Side-chain changes in a nanobody against a Nocardioides SRPBCC protein

A glutamate, set directly after two consecutive prolines, marked the site on the target, an SRPBCC domain-containing protein from Nocardioides. Around it lay strands bearing charged and nonpolar side chains, and a helix presenting a histidine. All structures and binding effects described here were computed, and none was tested experimentally.

Target sequence: MIELAHRAKKLPPPPHVVFESLAEPRRTGGRPWLFLEPDEVDPRVLVAEPPERVVWSSLWPSRPDDEIHFAVLPHENETRLVFTHLSPLPLPDDPTLRHLRRRINVLLWADLRESYDA

Starting nanobody: QVQLQESGGGLVQAGGSLRLSCAASGTTSSIDVMGWYRQAPGKEREFVATITRDGYPYYADSVKGRFTISRDNAKNTVYLQMNSLKPEDTAVYYCAVRLPSRTPDSLGPLYWGQGTQVTVSS

Modelled complex:
């Protein structure tokens, strides 16, 4: 597989909270955050190793074998979340690559992060 | 080099209890996550329970309410109290520990024990 994107940023909650959000993104009782666009589908959780590691299937039907790998790292009382977008396909054209990167970044650093706001 | 020594497995009747222990030794400093996985014959290894350095536990749904994980950081030892055991819990139980990474933005190395057999008879 080749790497299409890689980014790490801090999130306010401790690792077990971030892990639970990624391992069960549609769980009831939590604040909704997985706001997908019409061309996207819910990921399947391919791997869940609590509280450290989650792997998602692709969000895009046109890229069905892509995976999004998460490392959930402790950072003081908070979390440093690392994602890596992997694909068996060749690097897409620049507009497609920018779109894929933007979508994951919005979901994690805006939608997920805002779900933790009190 | 981290070495893991598991103990506490055995044969028990359904409804019974066992307590597993796993002591980690070596030259490493702290251990990030300690836990237990199990593998029944002809099945894939499955998650049972993990516990963070700060003591936050995680359990598989199949064991919630029956198993309790704990750790003693001073002894680098993790425990699994298994109550209300069922024949379906029969498996080899593996201790696993994750050390801190030396590389930024990555998970550290994961070490496995040799396994201890748990057999639950009906």
């Amino acid at each position: 597989m080749i790497e299409l994107a890689h980014r790490a940023k801090k999130l306010p909650p401790p690792p077990h909270v971030v892990f639970e959000s990624l391992a069960e993104p549609r769980r009831t009782g939590g604040r909704p955050w997985l706001f997908l666009e019409p061309d996207e589908v819910d990921p399947r959780v391919l791997v869940a190793e609590p509280p450290e590691r989650v792997v998602w299937s692709s969000l895009w039907p046109s890229r069905p074998d892509d995976e999004i790998h998460f490392a959930v790292l402790p950072h003081e009382n908070e979390t440093r979340l690392v994602f890596t977008h992997l694909s068996p396909l060749p690097l897409p054209d620049d507009p497609t690559l920018r779109h894929l990167r933007r979508r994951i970044n919005v979901l994690l650093w805006a939608d997920l992060r805002e779900s933790y706001d009190a | 080099q981290v070495q893991l020594q598991e103990s506490g497995g055995g044969l028990v009747q359904a409804g019974g209890s066992l307590r597993l222990s796993c002591a980690a030794s070596g030259t490493t400093s702290s251990i990030d996550v300690m836990g237990w996985y199990r593998q029944a014959p002809g099945k894939e290894r499955e998650f049972v329970a993990t516990i963070t350095r700060d003591g936050y536990p995680y359990y598989a749904d199949s064991v919630k309410g029956r198993f309790t994980i704990s750790r003693d950081n001073a002894k680098n030892t993790v425990y699994l109290q298994m109550n209300s055991l069922k024949p379906e819990d029969t498996a080899v139980y593996y201790c696993a520990v994750r050390l801190p990474s030396r590389t930024p933005d990555s998970l550290g190395p994961l070490y496995w024990g040799q396994g201890t057999q748990v057999t639950v008879s009906s």

Residues are numbered sequentially along each chain, without an antibody scheme. Initially, the binder's CDR2 loop met the target's His16, Pro50 and Pro51, while CDR3 reached Glu49, Glu52 and the neighboring strands. Each mutant was made from and compared with the parent, the best design at that point.

Mutant 1. The Y56F/Y58E form was predicted to grip the target far less tightly. In the parent's CDR2, Tyr56 lay against target His16, while Tyr58 hydrogen-bonded to that residue's backbone and packed against His16, Phe19, Glu20, Pro50 and Pro51. The mutant could not be placed reliably and was dropped. Trading a broad ring for a negative charge near target Glu20 was a plausible cause, though the two changes were not separated.

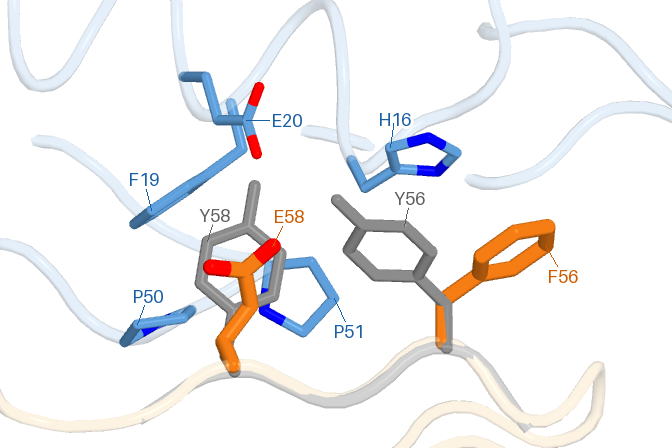
Y56F/Y58E overlaid on the parent's pose near target His16, Phe19, Glu20, Pro50 and Pro51, with old side chains gray, new ones orange and target residues blue. In every panel, a dashed line is a polar contact in that particular model; some don't hold up in repeat predictions, and the text doesn't count them.

Mutant 2. With S106N, the target was expected to be held far more weakly. Both serine and asparagine at this CDR3 position only grazed target Leu73, so the local contacts did not explain the loss. The binder shifted on the target, however, suggesting an effect on loop shape. The parent was kept.

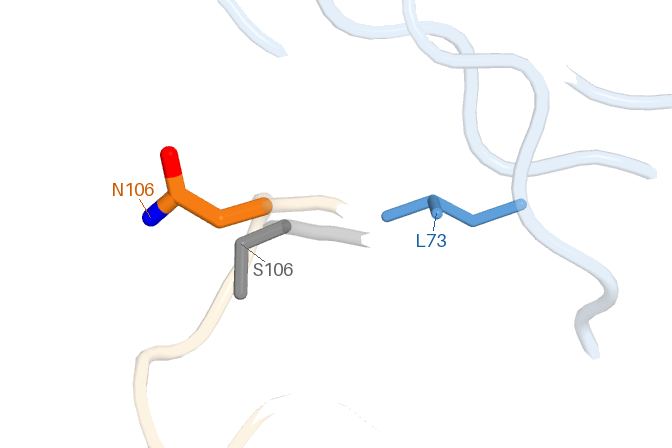
S106N beside target Leu73.

Mutant 3. Modeled binding for Y58W/D105N was far worse than the parent's, and the pair was discarded. Binder Asp105, in CDR3, had formed a salt bridge with target Arg80 and rested against Ala8 and Val82. Asparagine removed that charge, while tryptophan enlarged the ring facing the target's prolines. Either could explain why no dependable bound arrangement emerged.

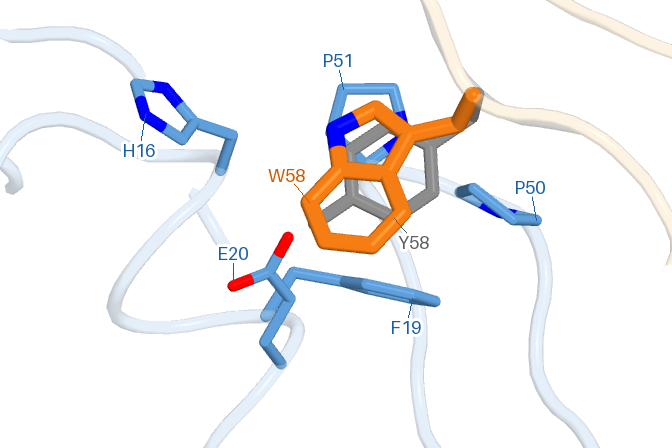
Y58W overlaid on the parent's pose near target His16, Pro50 and Pro51.

Mutant 4. Carrying D105S, the binder was predicted to attach far less firmly, and its position became uncertain. Serine is short and neutral, so it could not reproduce aspartate's salt bridge with target Arg80. This single change pointed to binder Asp105 as important in its own right, and the aspartate stayed.

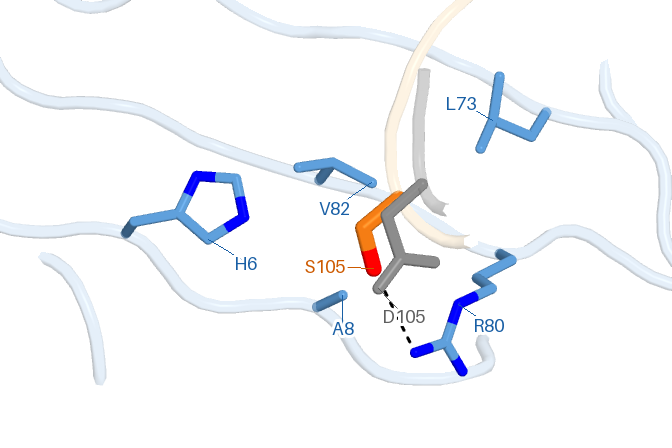
D105S with target Ala8, Arg80 and Val82.

Mutant 5. The Y56R mutant's affinity was estimated to be higher, and it became the parent. Tyrosine had packed against target His16, which arginine merely brushed. Binder Val33 also lost its contact with target Pro51, and binder Tyr58 its backbone hydrogen bond. These losses did not explain the gain. A positive charge may have suited the surroundings of target Glu20, although no salt bridge was seen.

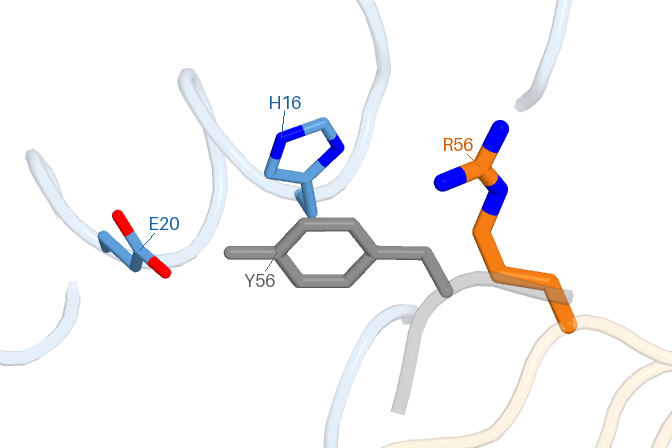
Y56R near target His16 and Glu20.

Mutant 6. The computed effect of Y58R/L107Y was strongly unfavorable, and neither change was kept. Binder Tyr58 had covered target His16 and both prolines, while Leu107 in CDR3 had nestled among target Glu52, Arg53, Ala71 and Leu73. One patch received a flexible charged chain and the other a bulky ring. With no trustworthy model of the complex, their shares of the loss remained unknown.

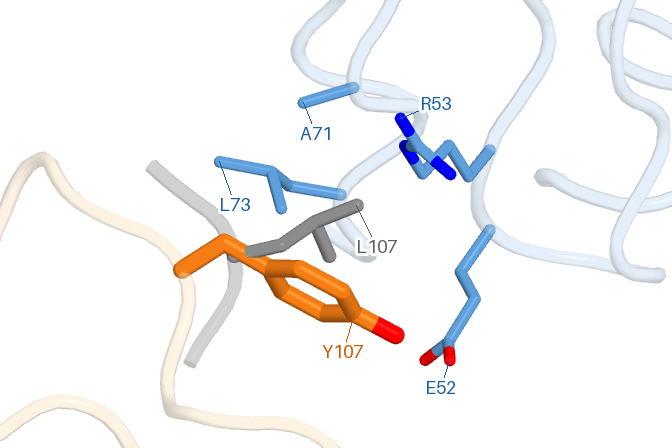
L107Y overlaid on the parent's pose near target Glu52, Arg53, Ala71 and Leu73.

Mutant 7. The D105Y/L107M form was predicted to have a far looser grip and was set aside. Tyrosine removed the charge that had paired with target Arg80, and methionine replaced the branched leucine over target Ala71 and Leu73 with a longer chain. No clear placement resulted. Since losing binder Asp105 had already proved costly in the models, this said little about methionine itself.

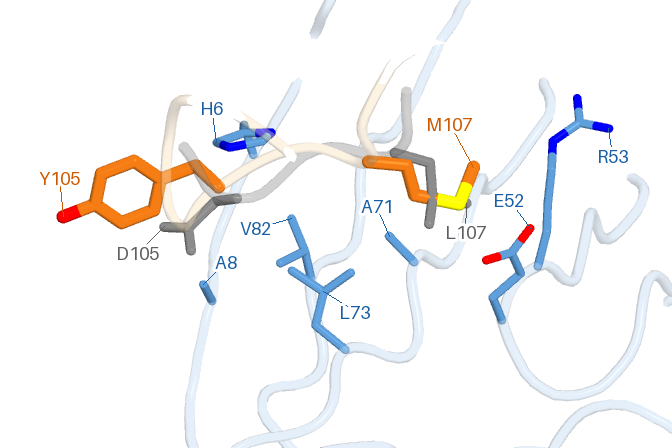
D105Y/L107M with target Ala8, Glu52, Ala71, Leu73 and Val82.

Mutant 8. With Y58F/S106T, the target was expected to be held more tightly, and both changes were carried forward. Binder Phe58 kept tyrosine's packing against target His16, Pro50 and Pro51, suggesting that the hydroxyl was dispensable. Binder Thr106, like serine, only skimmed target Leu73. Elsewhere, binder Val33 regained target Pro51, while binder Asp105 left target Ala8. Neither change could be credited alone.

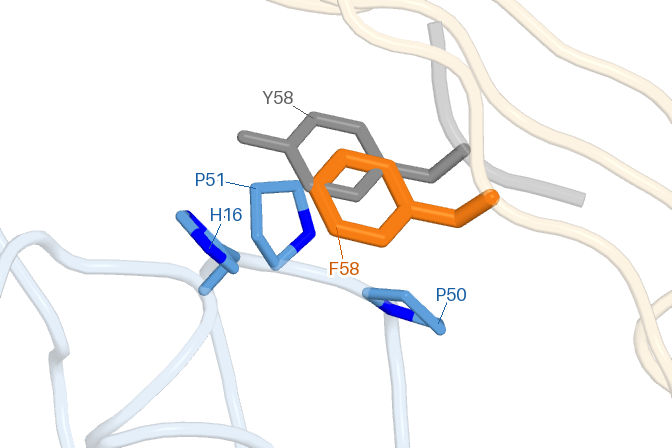
Y58F with target His16, Pro50 and Pro51.

Mutant 9. Modeled binding for the reversion R56Y was far worse, so arginine stayed. In this parent, Arg56 packed against target His16. Tyrosine did likewise and added a hydrogen bond to target Glu20, while binder Phe58 gained contacts with Phe19 and Glu20. However, binder Arg98 lost its salt bridge to target Glu49, and packing lapsed between binder Val33 and target Glu52 and between binder Asp105 and target Arg80. Losses across the interface may have outweighed the local gains.

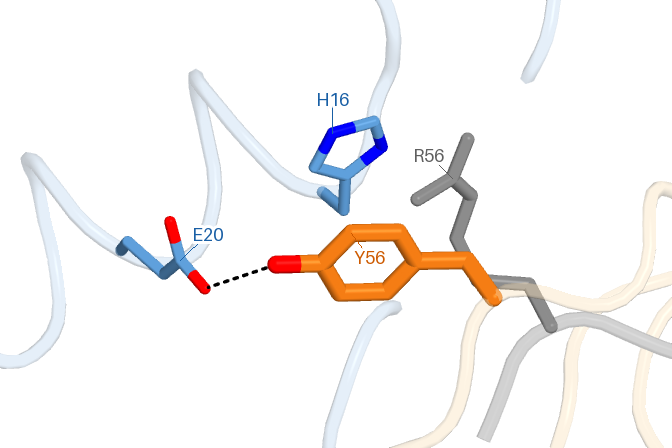
R56Y near target His16 and Glu20.

Mutant 10. Carrying V33K/R56H, the binder was predicted to attach less firmly, and the parent stood. Lys33 in CDR1 kept valine's contacts with target Pro51 and Glu52 and added a salt bridge to Glu52. Binder His56 still lay against target His16, but binder Asp105 lost its packing against target Arg80. The new bridge may not have repaid the cost of stripping water from lysine or of giving up arginine's charge.

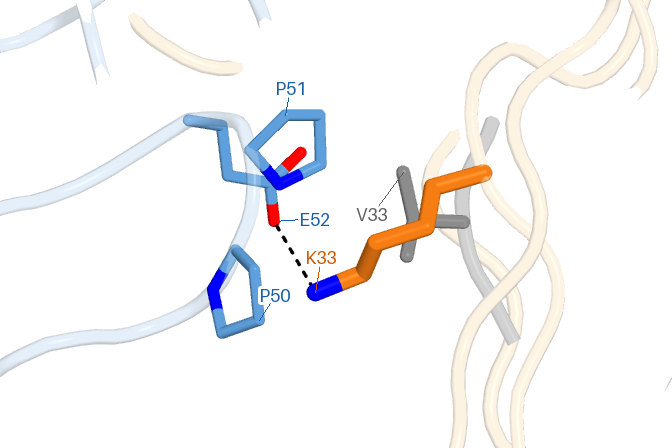
V33K beside target Pro50, Pro51 and Glu52.

Mutant 11. The L107D mutant's affinity was estimated to be far lower, with no convincing bound arrangement, and it was dropped. Leucine had touched target Glu52, Arg53, Ala71 and Leu73. Aspartate probably suited this spot poorly because it brought a charge against nonpolar side chains and close to another acid.

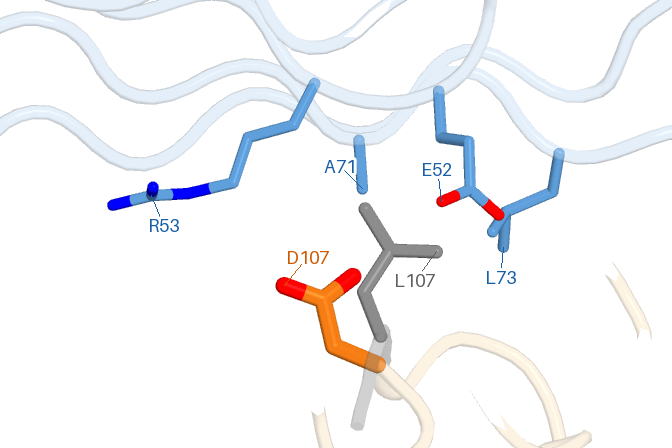
L107D overlaid on the parent's pose near target Glu52, Arg53, Ala71 and Leu73.

Mutant 12. The computed effect of L107Y alone was strongly unfavorable, so leucine was retained. The binder again lacked a reliable placement, this time with its ring at position 58 intact. Tyrosine offers ample nonpolar surface, so its size and flat shape probably fitted the patch around target Ala71 and Leu73 badly.

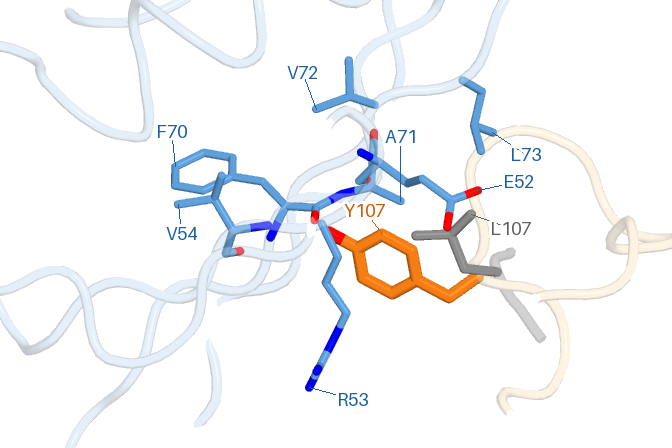
L107Y overlaid on the parent's pose among target residues including Glu52, Arg53, Ala71 and Leu73.

Mutant 13. The D32N/T103I form was predicted to grip more tightly and became the parent. Asp32 in CDR1 had placed a negative charge close to target Glu52, whereas the similarly sized, neutral asparagine touched it lightly. Position 103 in CDR3 made no lasting target contact as either threonine or isoleucine. Relief of repulsion was a reasonable inference, but an indirect contribution from Ile103 could not be excluded.

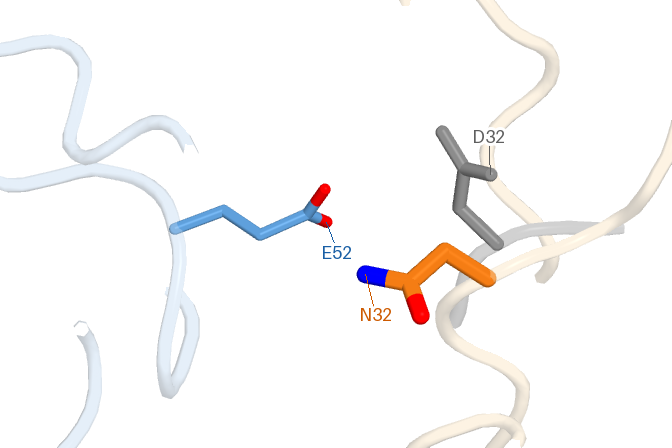
D32N beside target Glu52.

Mutant 14. With T52F/D105Y, the target was expected to be held far more weakly, and the pair was rejected. Binder Thr52 had rested against target Pro51, and binder Asp105 against target Arg80 and Val82. With large rings at both positions, the complex could not be modeled with confidence. Removing the salt bridge to Arg80 may have sufficed, leaving phenylalanine's effect unresolved.

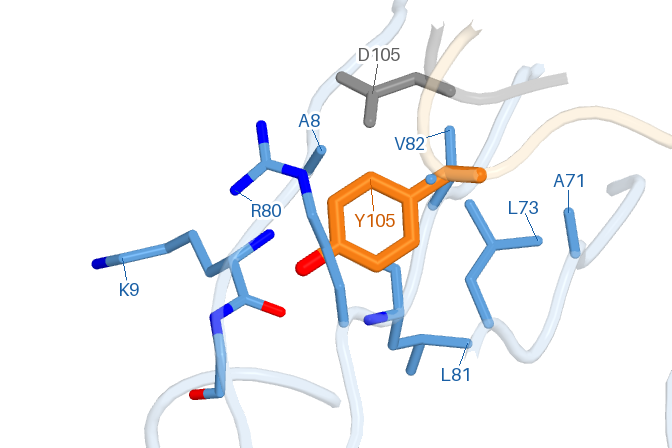
D105Y overlaid on the parent's pose near target Ala8, Arg80 and Val82.

Mutant 15. Modeled binding for T52V/T106H was about equal to that of the parent, which was kept. Valine, close to threonine in shape, preserved the packing against target Pro51. Binder His106 made only glancing contact with target Leu73 and, newly, His6, while binder Asp105 regained target Ala8. The pair appeared tolerated, but the extra contacts brought no evident benefit.

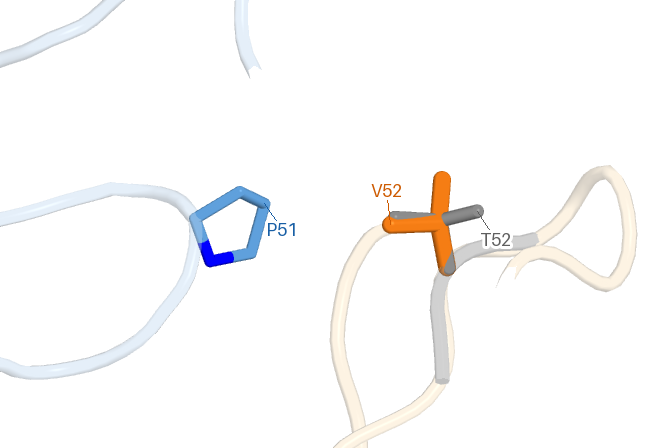
T52V beside target Pro51.

Mutant 16. Carrying L107G, the binder was predicted to attach far less firmly, and the change was discarded. Glycine removed the whole side chain that had lain against target Glu52, Arg53, Ala71 and Leu73, and no well-defined complex emerged. Lost packing was the likely cause, perhaps compounded by a more flexible CDR3.

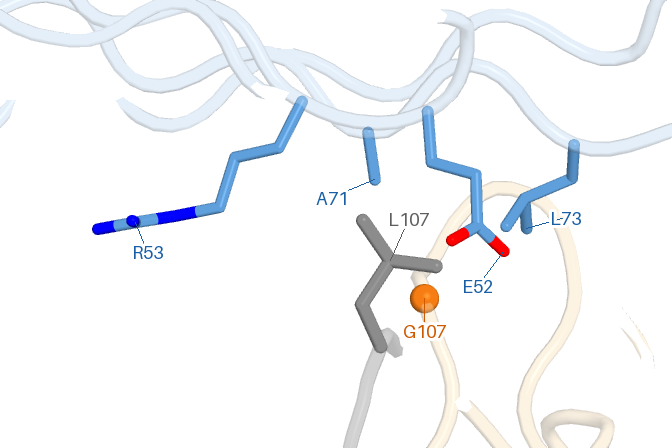
L107G overlaid on the parent's pose near target Glu52, Arg53, Ala71 and Leu73.

Mutant 17. The L107V/L110I mutant's affinity was estimated to be lower, so both leucines stayed. The binder's shorter Val107 still reached target Glu52 and Ala71 but no longer Arg53 or Leu73. Binder Leu110 had packed against target Glu49, which isoleucine scarcely touched. Both changes preserved nonpolar character yet thinned the packing, and either may have contributed.

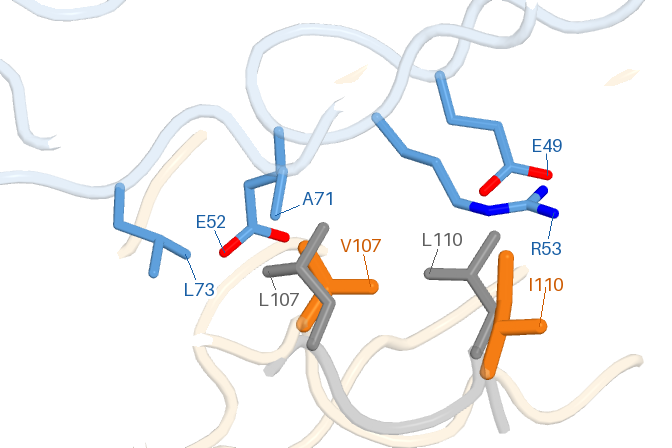
L107V/L110I with target Glu49, Glu52, Arg53, Ala71 and Leu73.

Mutant 18. The computed effect of D105R was unfavorable, and it was not adopted. The new arginine lay against target Ala8 and Arg80, but the salt bridge and the contact with target Val82 were gone. Packing by its long chain may have partly offset the charge reversal, which could explain a milder loss than serine had caused in an earlier parent.

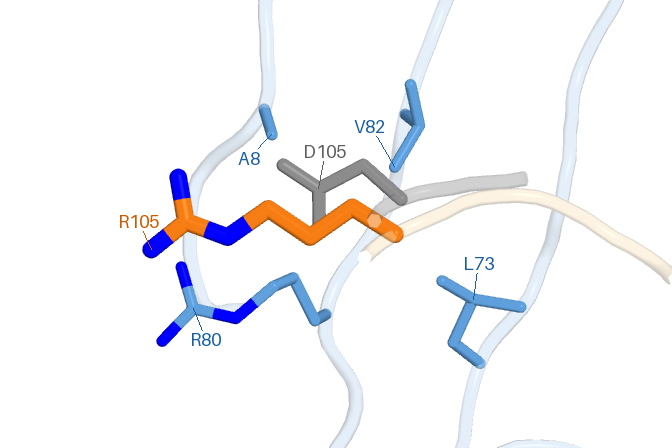
D105R with target Ala8, Leu73, Arg80 and Val82.

Mutant 19. The R56N/R98W form was predicted to grip far less tightly and was dropped. Binder Arg98 had formed salt bridges with target Glu49 and Glu52, which neutral tryptophan could not replace. Asparagine also removed the long, positive side chain beside target His16. No credible placement was found, plausibly because of the lost bridges, although position 98 was never changed alone.

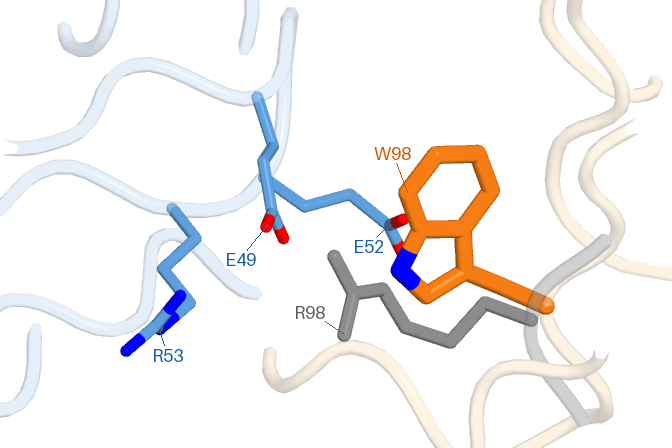
R98W overlaid on the parent's pose near target Glu49, Glu52 and Arg53.

The best design overall was mutant 13, which carried D32N/Y56R/Y58F/T103I/S106T relative to the start. It was predicted to bind far better than the starting nanobody, through a confidently modeled interface.

Final nanobody: QVQLQESGGGLVQAGGSLRLSCAASGTTSSINVMGWYRQAPGKEREFVATITRDGRPFYADSVKGRFTISRDNAKNTVYLQMNSLKPEDTAVYYCAVRLPSRIPDTLGPLYWGQGTQVTVSS

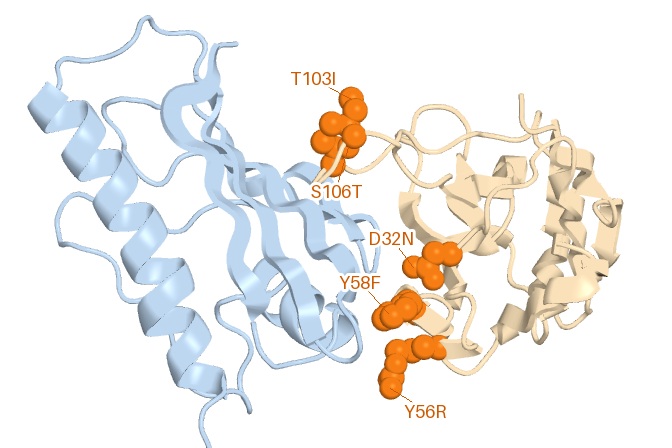
The final complex, with the target pale blue, the binder pale orange and side chains that differ from the start as orange spheres.

For this target, the predictions favored three anchors in the binder's CDR3: Arg98 paired with target Glu49 and Glu52, Asp105 paired with target Arg80, and Leu107 seated among target Glu52, Arg53, Ala71 and Leu73. Single changes supported an acid at 105 and a leucine-sized nonpolar chain at 107, while the evidence for Arg98 was less direct. Binder Leu110 added packing against target Glu49.

Around the target's prolines and His16, the models favored a phenyl ring at binder position 58, arginine at 56 and compact side chains at 33 and 52. Binder Phe47 packed against target Pro50 and binder Thr50 hydrogen-bonded to its backbone, though neither was varied. Neutral Asn32 near target Glu52 was favored together with Ile103, as was Thr106 together with Phe58.

The predictions argued against removing the binder's anchoring charges, putting a charged, aromatic or tiny residue at 107, or placing asparagine at 106. Charged residues and tryptophan at 58 appeared only in losing pairs. A new hydrogen bond or salt bridge was no assurance of better predicted binding when existing contacts gave way elsewhere.